# Variants of a minibinder against bleomycin resistance protein

The target is bacterial bleomycin resistance protein: MKIVPVIKCSDLQRSLHFYTVILDFERKWPGFEAREMENGVIDLVRQGAELQLSRHAGDGVFGSVNRVWVNDVDERYTTFRARGLDTTRRPESPLHTAPVDQTWGLREFAVTDPDGNNLCFCAPR

Starting binder: GPDDEGATPEKRAMRRLIRRVVAEIADEAAEAVLSAPGKLSDRQKFRTVQEVAEELINASGISPEFKYEAYEQAAEVVDYVKPLNQ

This is the structural model for those sequences.
Amino acid sequence: MKIVPVIKCSDLQRSLHFYTVILDFERKWPGFEAREMENGVIDLVRQGAELQLSRHAGDGVFGSVNRVWVNDVDERYTTFRARGLDTTRRPESPLHTAPVDQTWGLREFAVTDPDGNNLCFCAPR
Amino acid sequence: GPDDEGATPEKRAMRRLIRRVVAEIADEAAEAVLSAPGKLSDRQKFRTVQEVAEELINASGISPEFKYEAYEQAAEVVDYVKPLNQ
Repeated sequence: MKIVPVIKCSDLQRSLHFYTVILDFERKWPGFEAREMENGVIDLVRQGAELQLSRHAGDGVFGSVNRVWVNDVDERYTTFRARGLDTTRRPESPLHTAPVDQTWGLREFAVTDPDGNNLCFCAPR
Repeated sequence: GPDDEGATPEKRAMRRLIRRVVAEIADEAAEAVLSAPGKLSDRQKFRTVQEVAEELINASGISPEFKYEAYEQAAEVVDYVKPLNQ
């Protein structure tokens, strides 16, 4: 049994670009691209992690937070930066956009997608 | 159609195989949808097609360079199953 987060999207093509080009996710179902766009749900995978992008009104809420356990937080951050992740600090955002060591024993950084949904990439220090 | 004109016998044979596998996908996906204990949403029907396509294409003799084309054609089975189990 596993949990697959559903990420609410206002613009499915924009979110697909962000999650695949910047965050290095891949389509779970190659060849179904046009039908996934028409259906409004896209399945993505990366290194055993799965998520769904959805434009459907009943699929969750904007501003979700999901934690992603990774082997090497700094490697992941470096990869996203090389792919064009915008890490400009915004005064209105409380989330760390670069890796930090938290007092609760995790090293982590957060990524915010175009709709305000967050992924927190983390590992034990 | 026009894309089949001039194709080698090997490519034509592979495309015939794809059509046969896609027909099998349509039959199996329709059976799964119609035999479900309750009504299925469009998403559940879509997922059924994806899973059946993956199973049957991977078990087929379709060569690697044609698998993307096979998946593209299999995706059209969604239209076939969508009106079922209404």

All structures and effects on binding described here are computed predictions, not measurements.

## Q50Y, A53V and E72Q

The Q50Y, A53V and E72Q substitutions sharply reduce predicted affinity. In the starting binder, Gln50 hydrogen-bonds to target Trp29 and lies against Trp29 and Phe32, while Ala53 grazes target Phe32 and Glu72 meets target Gly31. The mutant cannot be placed reliably, so the cause is unclear, and the starting design is kept.

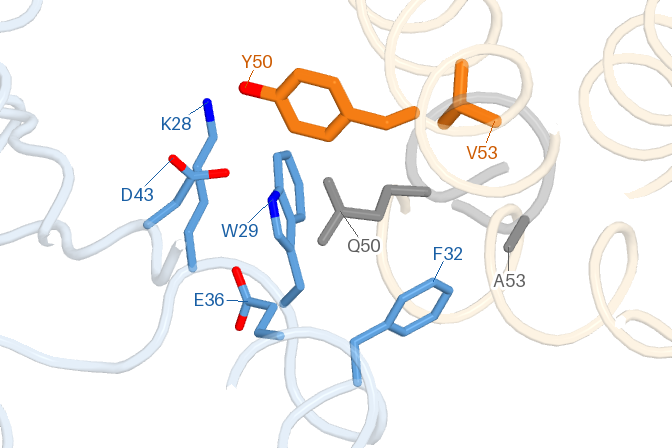
Q50Y and A53V near target Trp29 and Phe32, with old side chains gray, new ones orange and target residues blue. Here and below, any dashes link polar atoms that lie close in one sampled model; the text follows the consensus of the predictions, so the two can differ.

## R43N and F46M

Think of R43N with F46M as an upgrade to predicted binding. On binder helix 2, Arg43 contacts target His56 and forms a salt bridge with Asp59; its shorter replacement rests on target Val41 instead. Met46 keeps the phenylalanine's target partners, Phe32, Arg35, Glu36 and Asn39, and its flexibility may ease the fit. Backbone hydrogen bonds also appear from binder Asp42 and Ala75 to target Asn39 and Arg35, respectively. Both changes are carried forward, their separate contributions unknown.

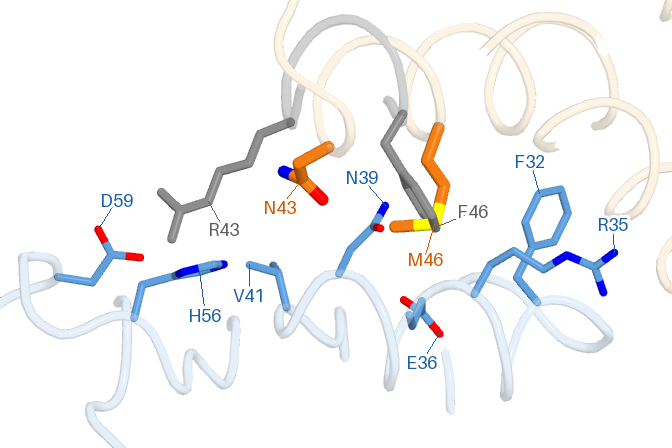
R43N and F46M with target Phe32, Arg35, Asn39, Val41, His56 and Asp59.

## E72I and A75I

Adding E72I and A75I should make predicted binding much weaker. On binder helix 3, Glu72 now only skims target Gly31, while Ala75 sits against target Phe32. Branched isoleucine may fit poorly so near this loop, but no dependable complex is available to show it. Neither change is kept.

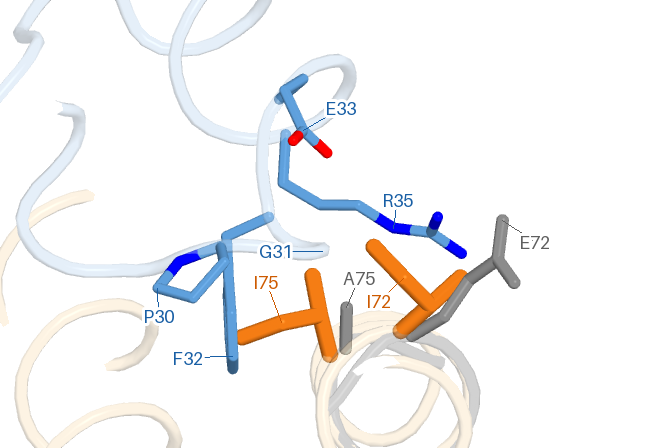
E72I and A75I overlaid on the earlier design's pose, near target Gly31, Phe32 and Arg35.

## Y71N

The Y71N substitution enhances predicted affinity. Binder Tyr71 leans on target Pro30, whereas asparagine only brushes Pro30, Gly31 and Phe32. Binder Tyr68 gains contact with target Glu33, and binder Asp42 loses its backbone hydrogen bond. Removing the bulky ring may let helix 3 settle better against the target loop. Y71N joins the best design so far.

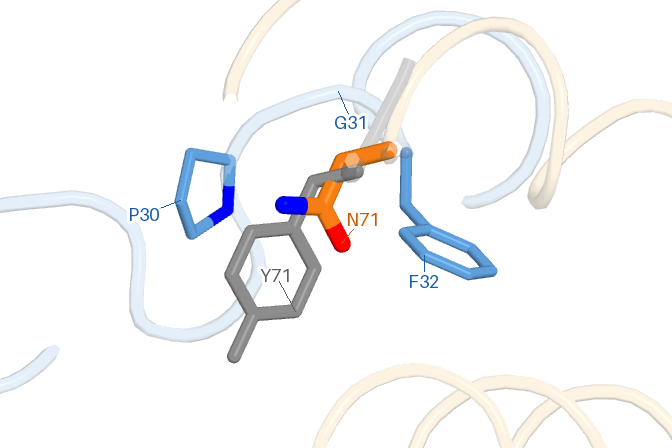
Y71N beside target Pro30, Gly31 and Phe32.

## R47Y, A74I and K82A

Think of R47Y, A74I and K82A as a major downgrade to modelled binding. Two salt bridges disappear, from binder Arg47 to target Asp43 and from binder Lys82 to target Glu38. Tyr47 instead touches target Val41 and hydrogen-bonds to Gln52, and binder Ile74 presses on target Phe32. These gains apparently cannot replace the charge pairs, and the mutant is dropped.

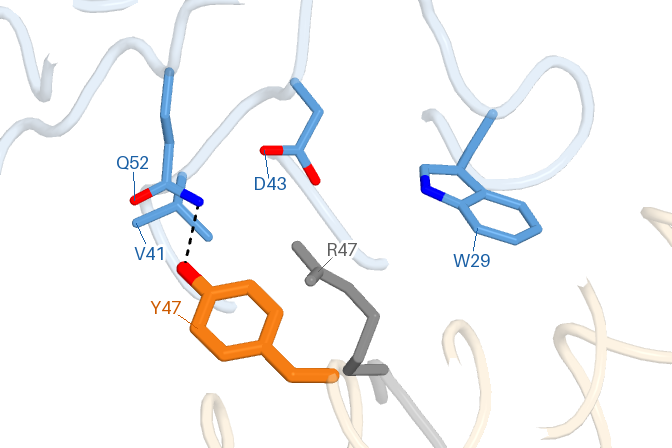
R47Y among target Trp29, Val41, Asp43 and Gln52.

## M46Y and Q50M

With M46Y and Q50M, binding is expected to be far weaker. Binder Tyr46 keeps target Arg35 and Asn39 but loses Glu36. Binder Met50 still covers target Trp29 and Phe32, yet lacks the amide that hydrogen-bonds to Trp29. That loss plausibly contributes, although binder Asn43, Ala75 and Val78 also give up contacts. Neither change is retained.

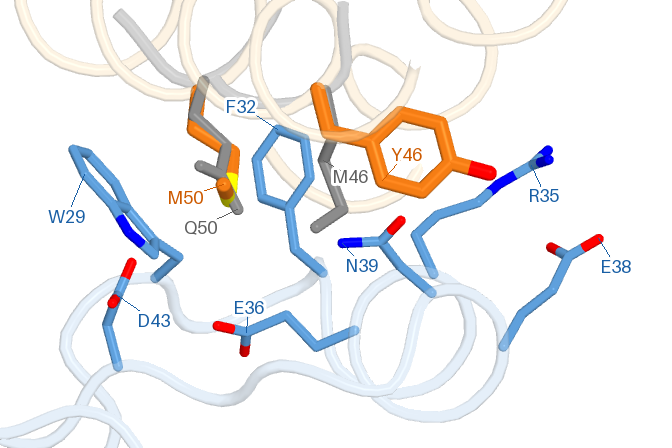
M46Y and Q50M with target Trp29, Phe32, Arg35, Glu36 and Asn39.

## D3S, V78F and Y80I

Together, D3S, V78F and Y80I enhance computed affinity. Binder positions 3, in a loop, and 80, on helix 3, have no lasting target contact before or after. Val78 rests against target Phe32 and Arg35, whereas Phe78 merely grazes target Arg35 and Asn39. Elsewhere, binder Met46 trades target Glu36 for Phe32, and binder Arg47 reaches target Trp29 while nearing the like-charged Lys28. These mixed shifts do not clearly explain the gain. All three changes are carried forward.

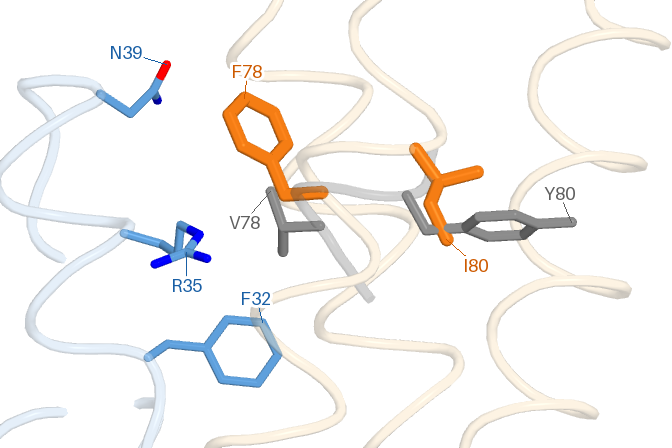
V78F and Y80I, shown with target Phe32, Arg35 and Asn39.

## N43R and M46K

N43R with M46K is a large downgrade to predicted binding. In the best design so far, Asn43 hydrogen-bonds to target Asn39 and touches Val41, and binder Met46 nestles among target Phe32, Arg35 and Asn39. Positive charge may be unwelcome so close to Arg35, but the mutant's placement is too uncertain to tell. It is discarded.

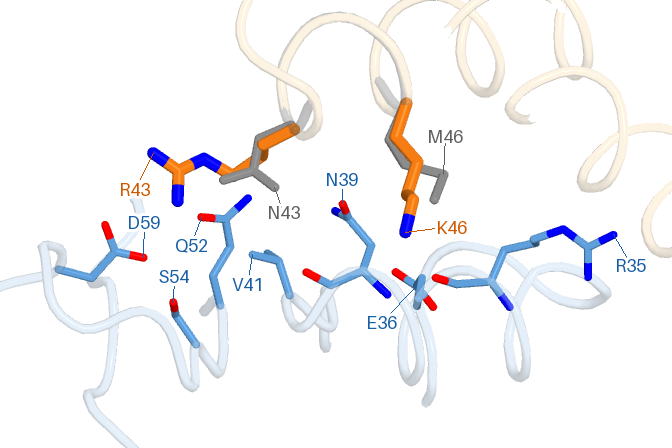
N43R and M46K overlaid on the earlier design's pose, near target Arg35, Asn39 and Val41.

## Q50I, E72T and A74Y

Adding Q50I, E72T and A74Y should greatly weaken modelled binding. No reliable complex emerges. Isoleucine cannot reproduce the hydrogen bond from binder Gln50 to target Trp29, threonine may lose the glutamate's contact with target Gly31, and tyrosine could crowd target Phe32, which binder Ala74 only brushes. None is kept.

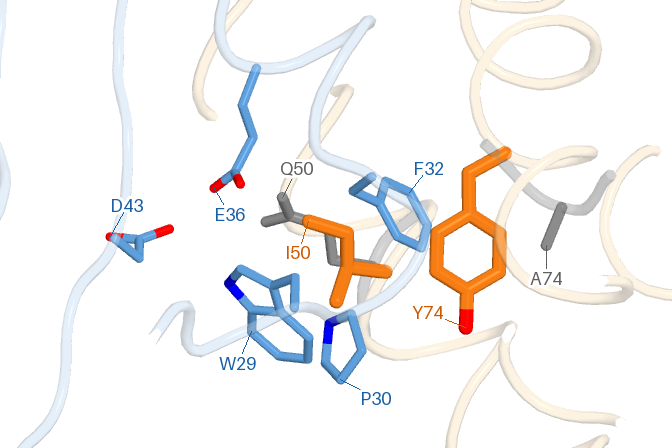
Q50I and A74Y overlaid on the earlier design's pose, near target Trp29, Pro30 and Phe32.

## N43M, N71L and D79W

The N43M, N71L and D79W substitutions strongly reduce predicted affinity. Three polar binder residues become hydrophobic: Asn43, hydrogen-bonded to target Asn39; Asn71, lightly touching the target loop; and Asp79, salt-bridged to target Arg35. Lost polar pairing is a plausible cause, though the mutant has no well-defined position on the target. It is set aside.

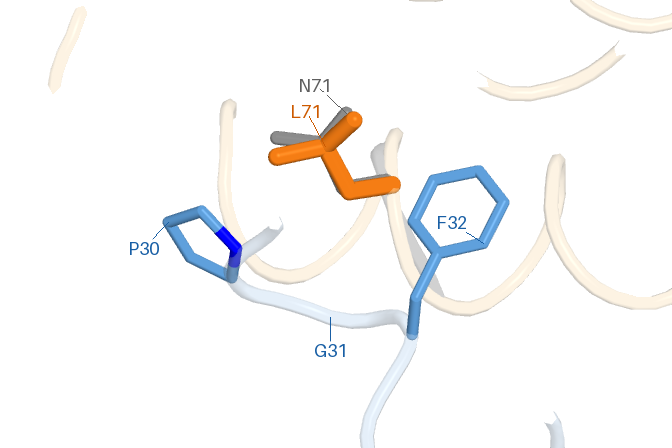
N71L overlaid on the earlier design's pose, beside target Pro30, Gly31 and Phe32.

## M46L, E54D and F78Y

Think of M46L, E54D and F78Y as roughly neutral for predicted binding. Binder Leu46 keeps methionine's partners and adds target Glu36, Asp54 preserves contact with target Trp29, and Tyr78 gains a hydrogen bond to target Asn39. Binder Asn43, however, loses its own bond to that residue, so gains and losses may cancel. The best design so far is unchanged.

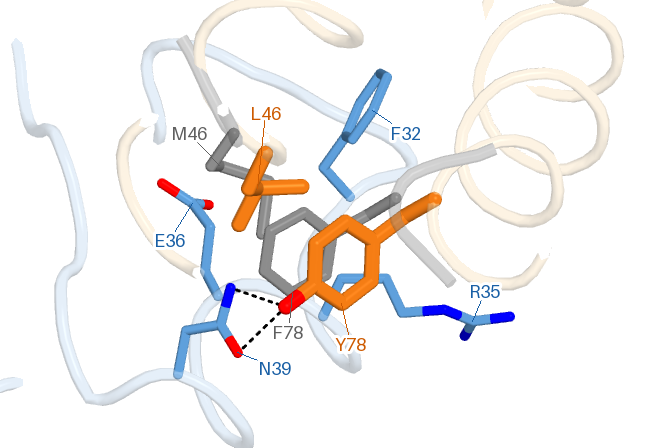
M46L and F78Y with target Phe32, Arg35, Glu36 and Asn39.

## Q50S

Adding Q50S to the binder is expected to make binding weaker. Serine still touches target Trp29 and Phe32, but the hydrogen bond to Trp29 is gone, as are contacts from binder Asn43 and Met46 to target Asn39. This lone change suggests that polarity is insufficient without glutamine's reach. The binder keeps Gln50.

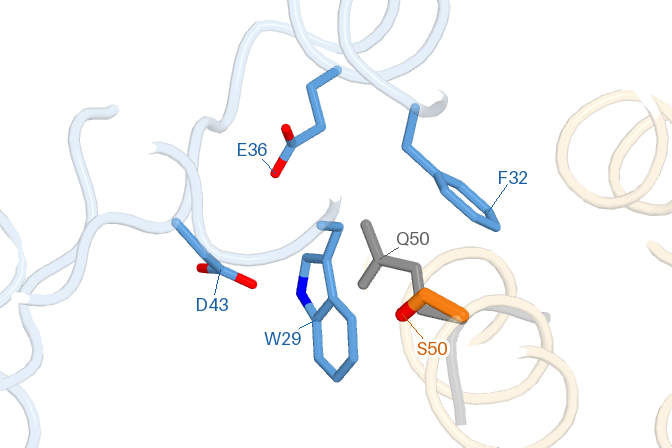
Q50S beside target Trp29 and Phe32.

## E51L and A75Q

The E51L and A75Q substitutions are about neutral with respect to computed affinity. Binder position 51 skims target Trp29 with either side chain. Gln75 keeps alanine's contact with target Phe32 and adds hydrogen bonds to the target backbone at Gly31, Ala34 and Arg35. The cost of stripping water from the amide may offset these bonds. The changes are not adopted.

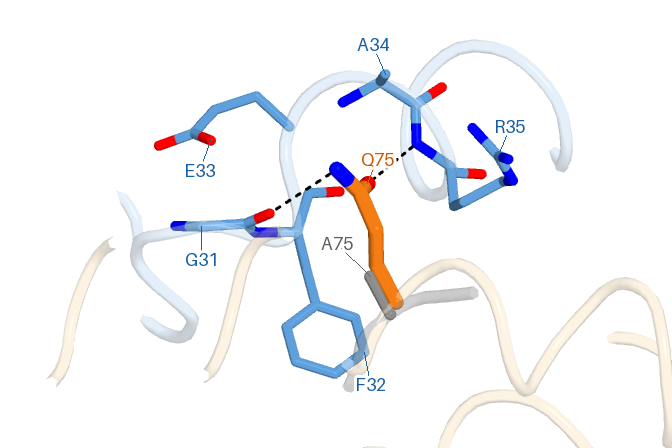
A75Q with target Gly31, Phe32, Ala34 and Arg35.

## R47Y and V49L

Think of R47Y with V49L as a severe downgrade to predicted binding. Tyrosine cannot form the salt bridge from binder Arg47 to target Asp43, and leucine enlarges binder Val49 where it already meets target Phe32. Either could be responsible, and the complex is too uncertain to inspect. Both are rejected.

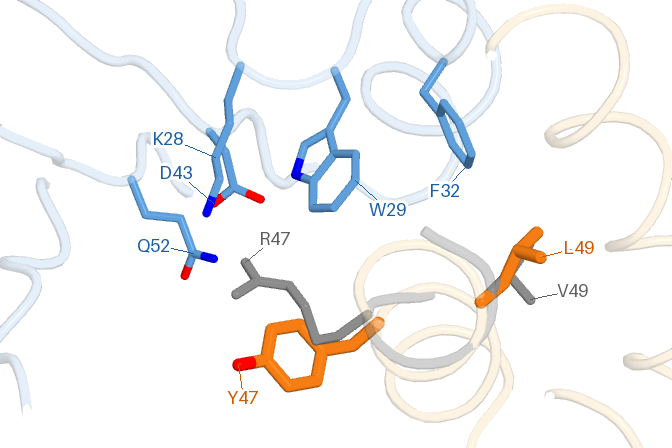
R47Y and V49L near target Trp29, Phe32 and Asp43.

## Q50F and N71H

Adding Q50F and N71H should make modelled binding much weaker. Binder Phe50 spreads over target Trp29, Pro30 and Phe32, and binder His71 meets target Phe32 more fully than asparagine does. However, target Trp29 loses its hydrogen bond and its contact with binder Glu54. Extra ring contacts seem a poor substitute, and the mutant is dropped.

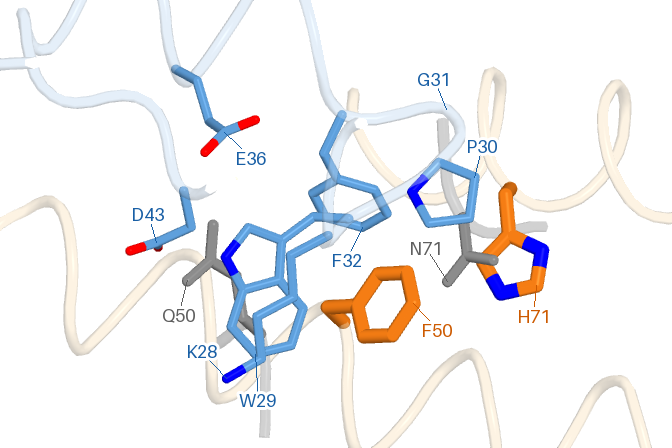
Q50F and N71H along target Trp29, Pro30, Gly31 and Phe32.

## R47E, Y68P and A74L

The R47E, Y68P and A74L substitutions greatly reduce predicted affinity. Without a trustworthy complex, the reasons are tentative. Binder Glu47 would face the like-charged target Asp43, and Leu74 adds bulk near target Phe32. Proline may distort helix 3, and it removes binder Tyr68, which lies across target Pro30, Gly31 and Glu33 and hydrogen-bonds to Glu33. None is kept.

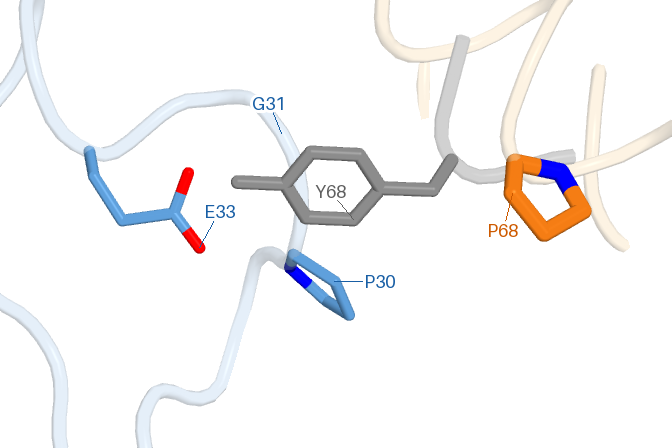
Y68P overlaid on the earlier design's pose, near target Pro30, Gly31 and Glu33.

## Final design: D3S, R43N, F46M, Y71N, V78F and Y80I

The best design overall, predicted to bind far better than the start and with a confidently modelled interface, is: GPSDEGATPEKRAMRRLIRRVVAEIADEAAEAVLSAPGKLSDNQKMRTVQEVAEELINASGISPEFKYEANEQAAEVFDIVKPLNQ

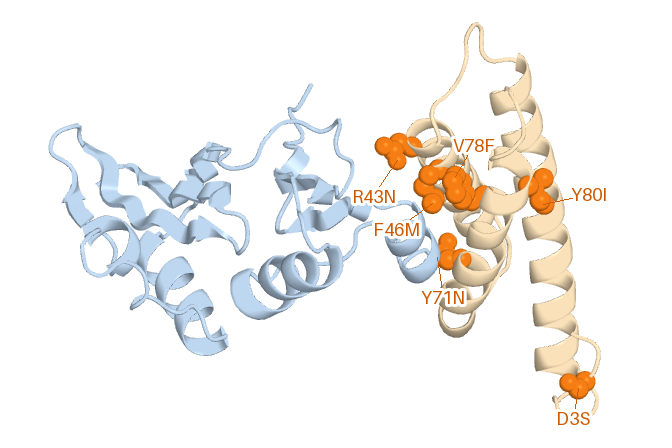
The final complex, with the target pale blue, the binder pale orange and side chains that differ from the start as orange spheres.

The predictions favor a binder that holds the target's Trp29 to Phe32 loop with helices 2 and 3. Binder Gln50 is the best-supported feature, a long amide that hydrogen-bonds to target Trp29; every mutant replacing it fares worse. Compact binder residues Val49, Ala53 and Ala75 surround target Phe32, although glutamine is tolerated at 75. Binder Glu54 and Glu72 flank the loop, and Tyr68 offers it a ring while hydrogen-bonding to target Glu33.

At binder position 46, the predictions favor nonpolar methionine, with leucine tolerated, and at 71 they prefer small, polar asparagine to tyrosine. They also appear to favor three polar pairs: binder Asn43 with target Asn39, binder Arg47 with target Asp43, and binder Asp79 with target Arg35. Mutants that break these salt bridges, place lysine or tyrosine at 46, enlarge Ala74 or put proline at 68 all fare poorly, so such changes are best avoided, although each is tested only alongside others.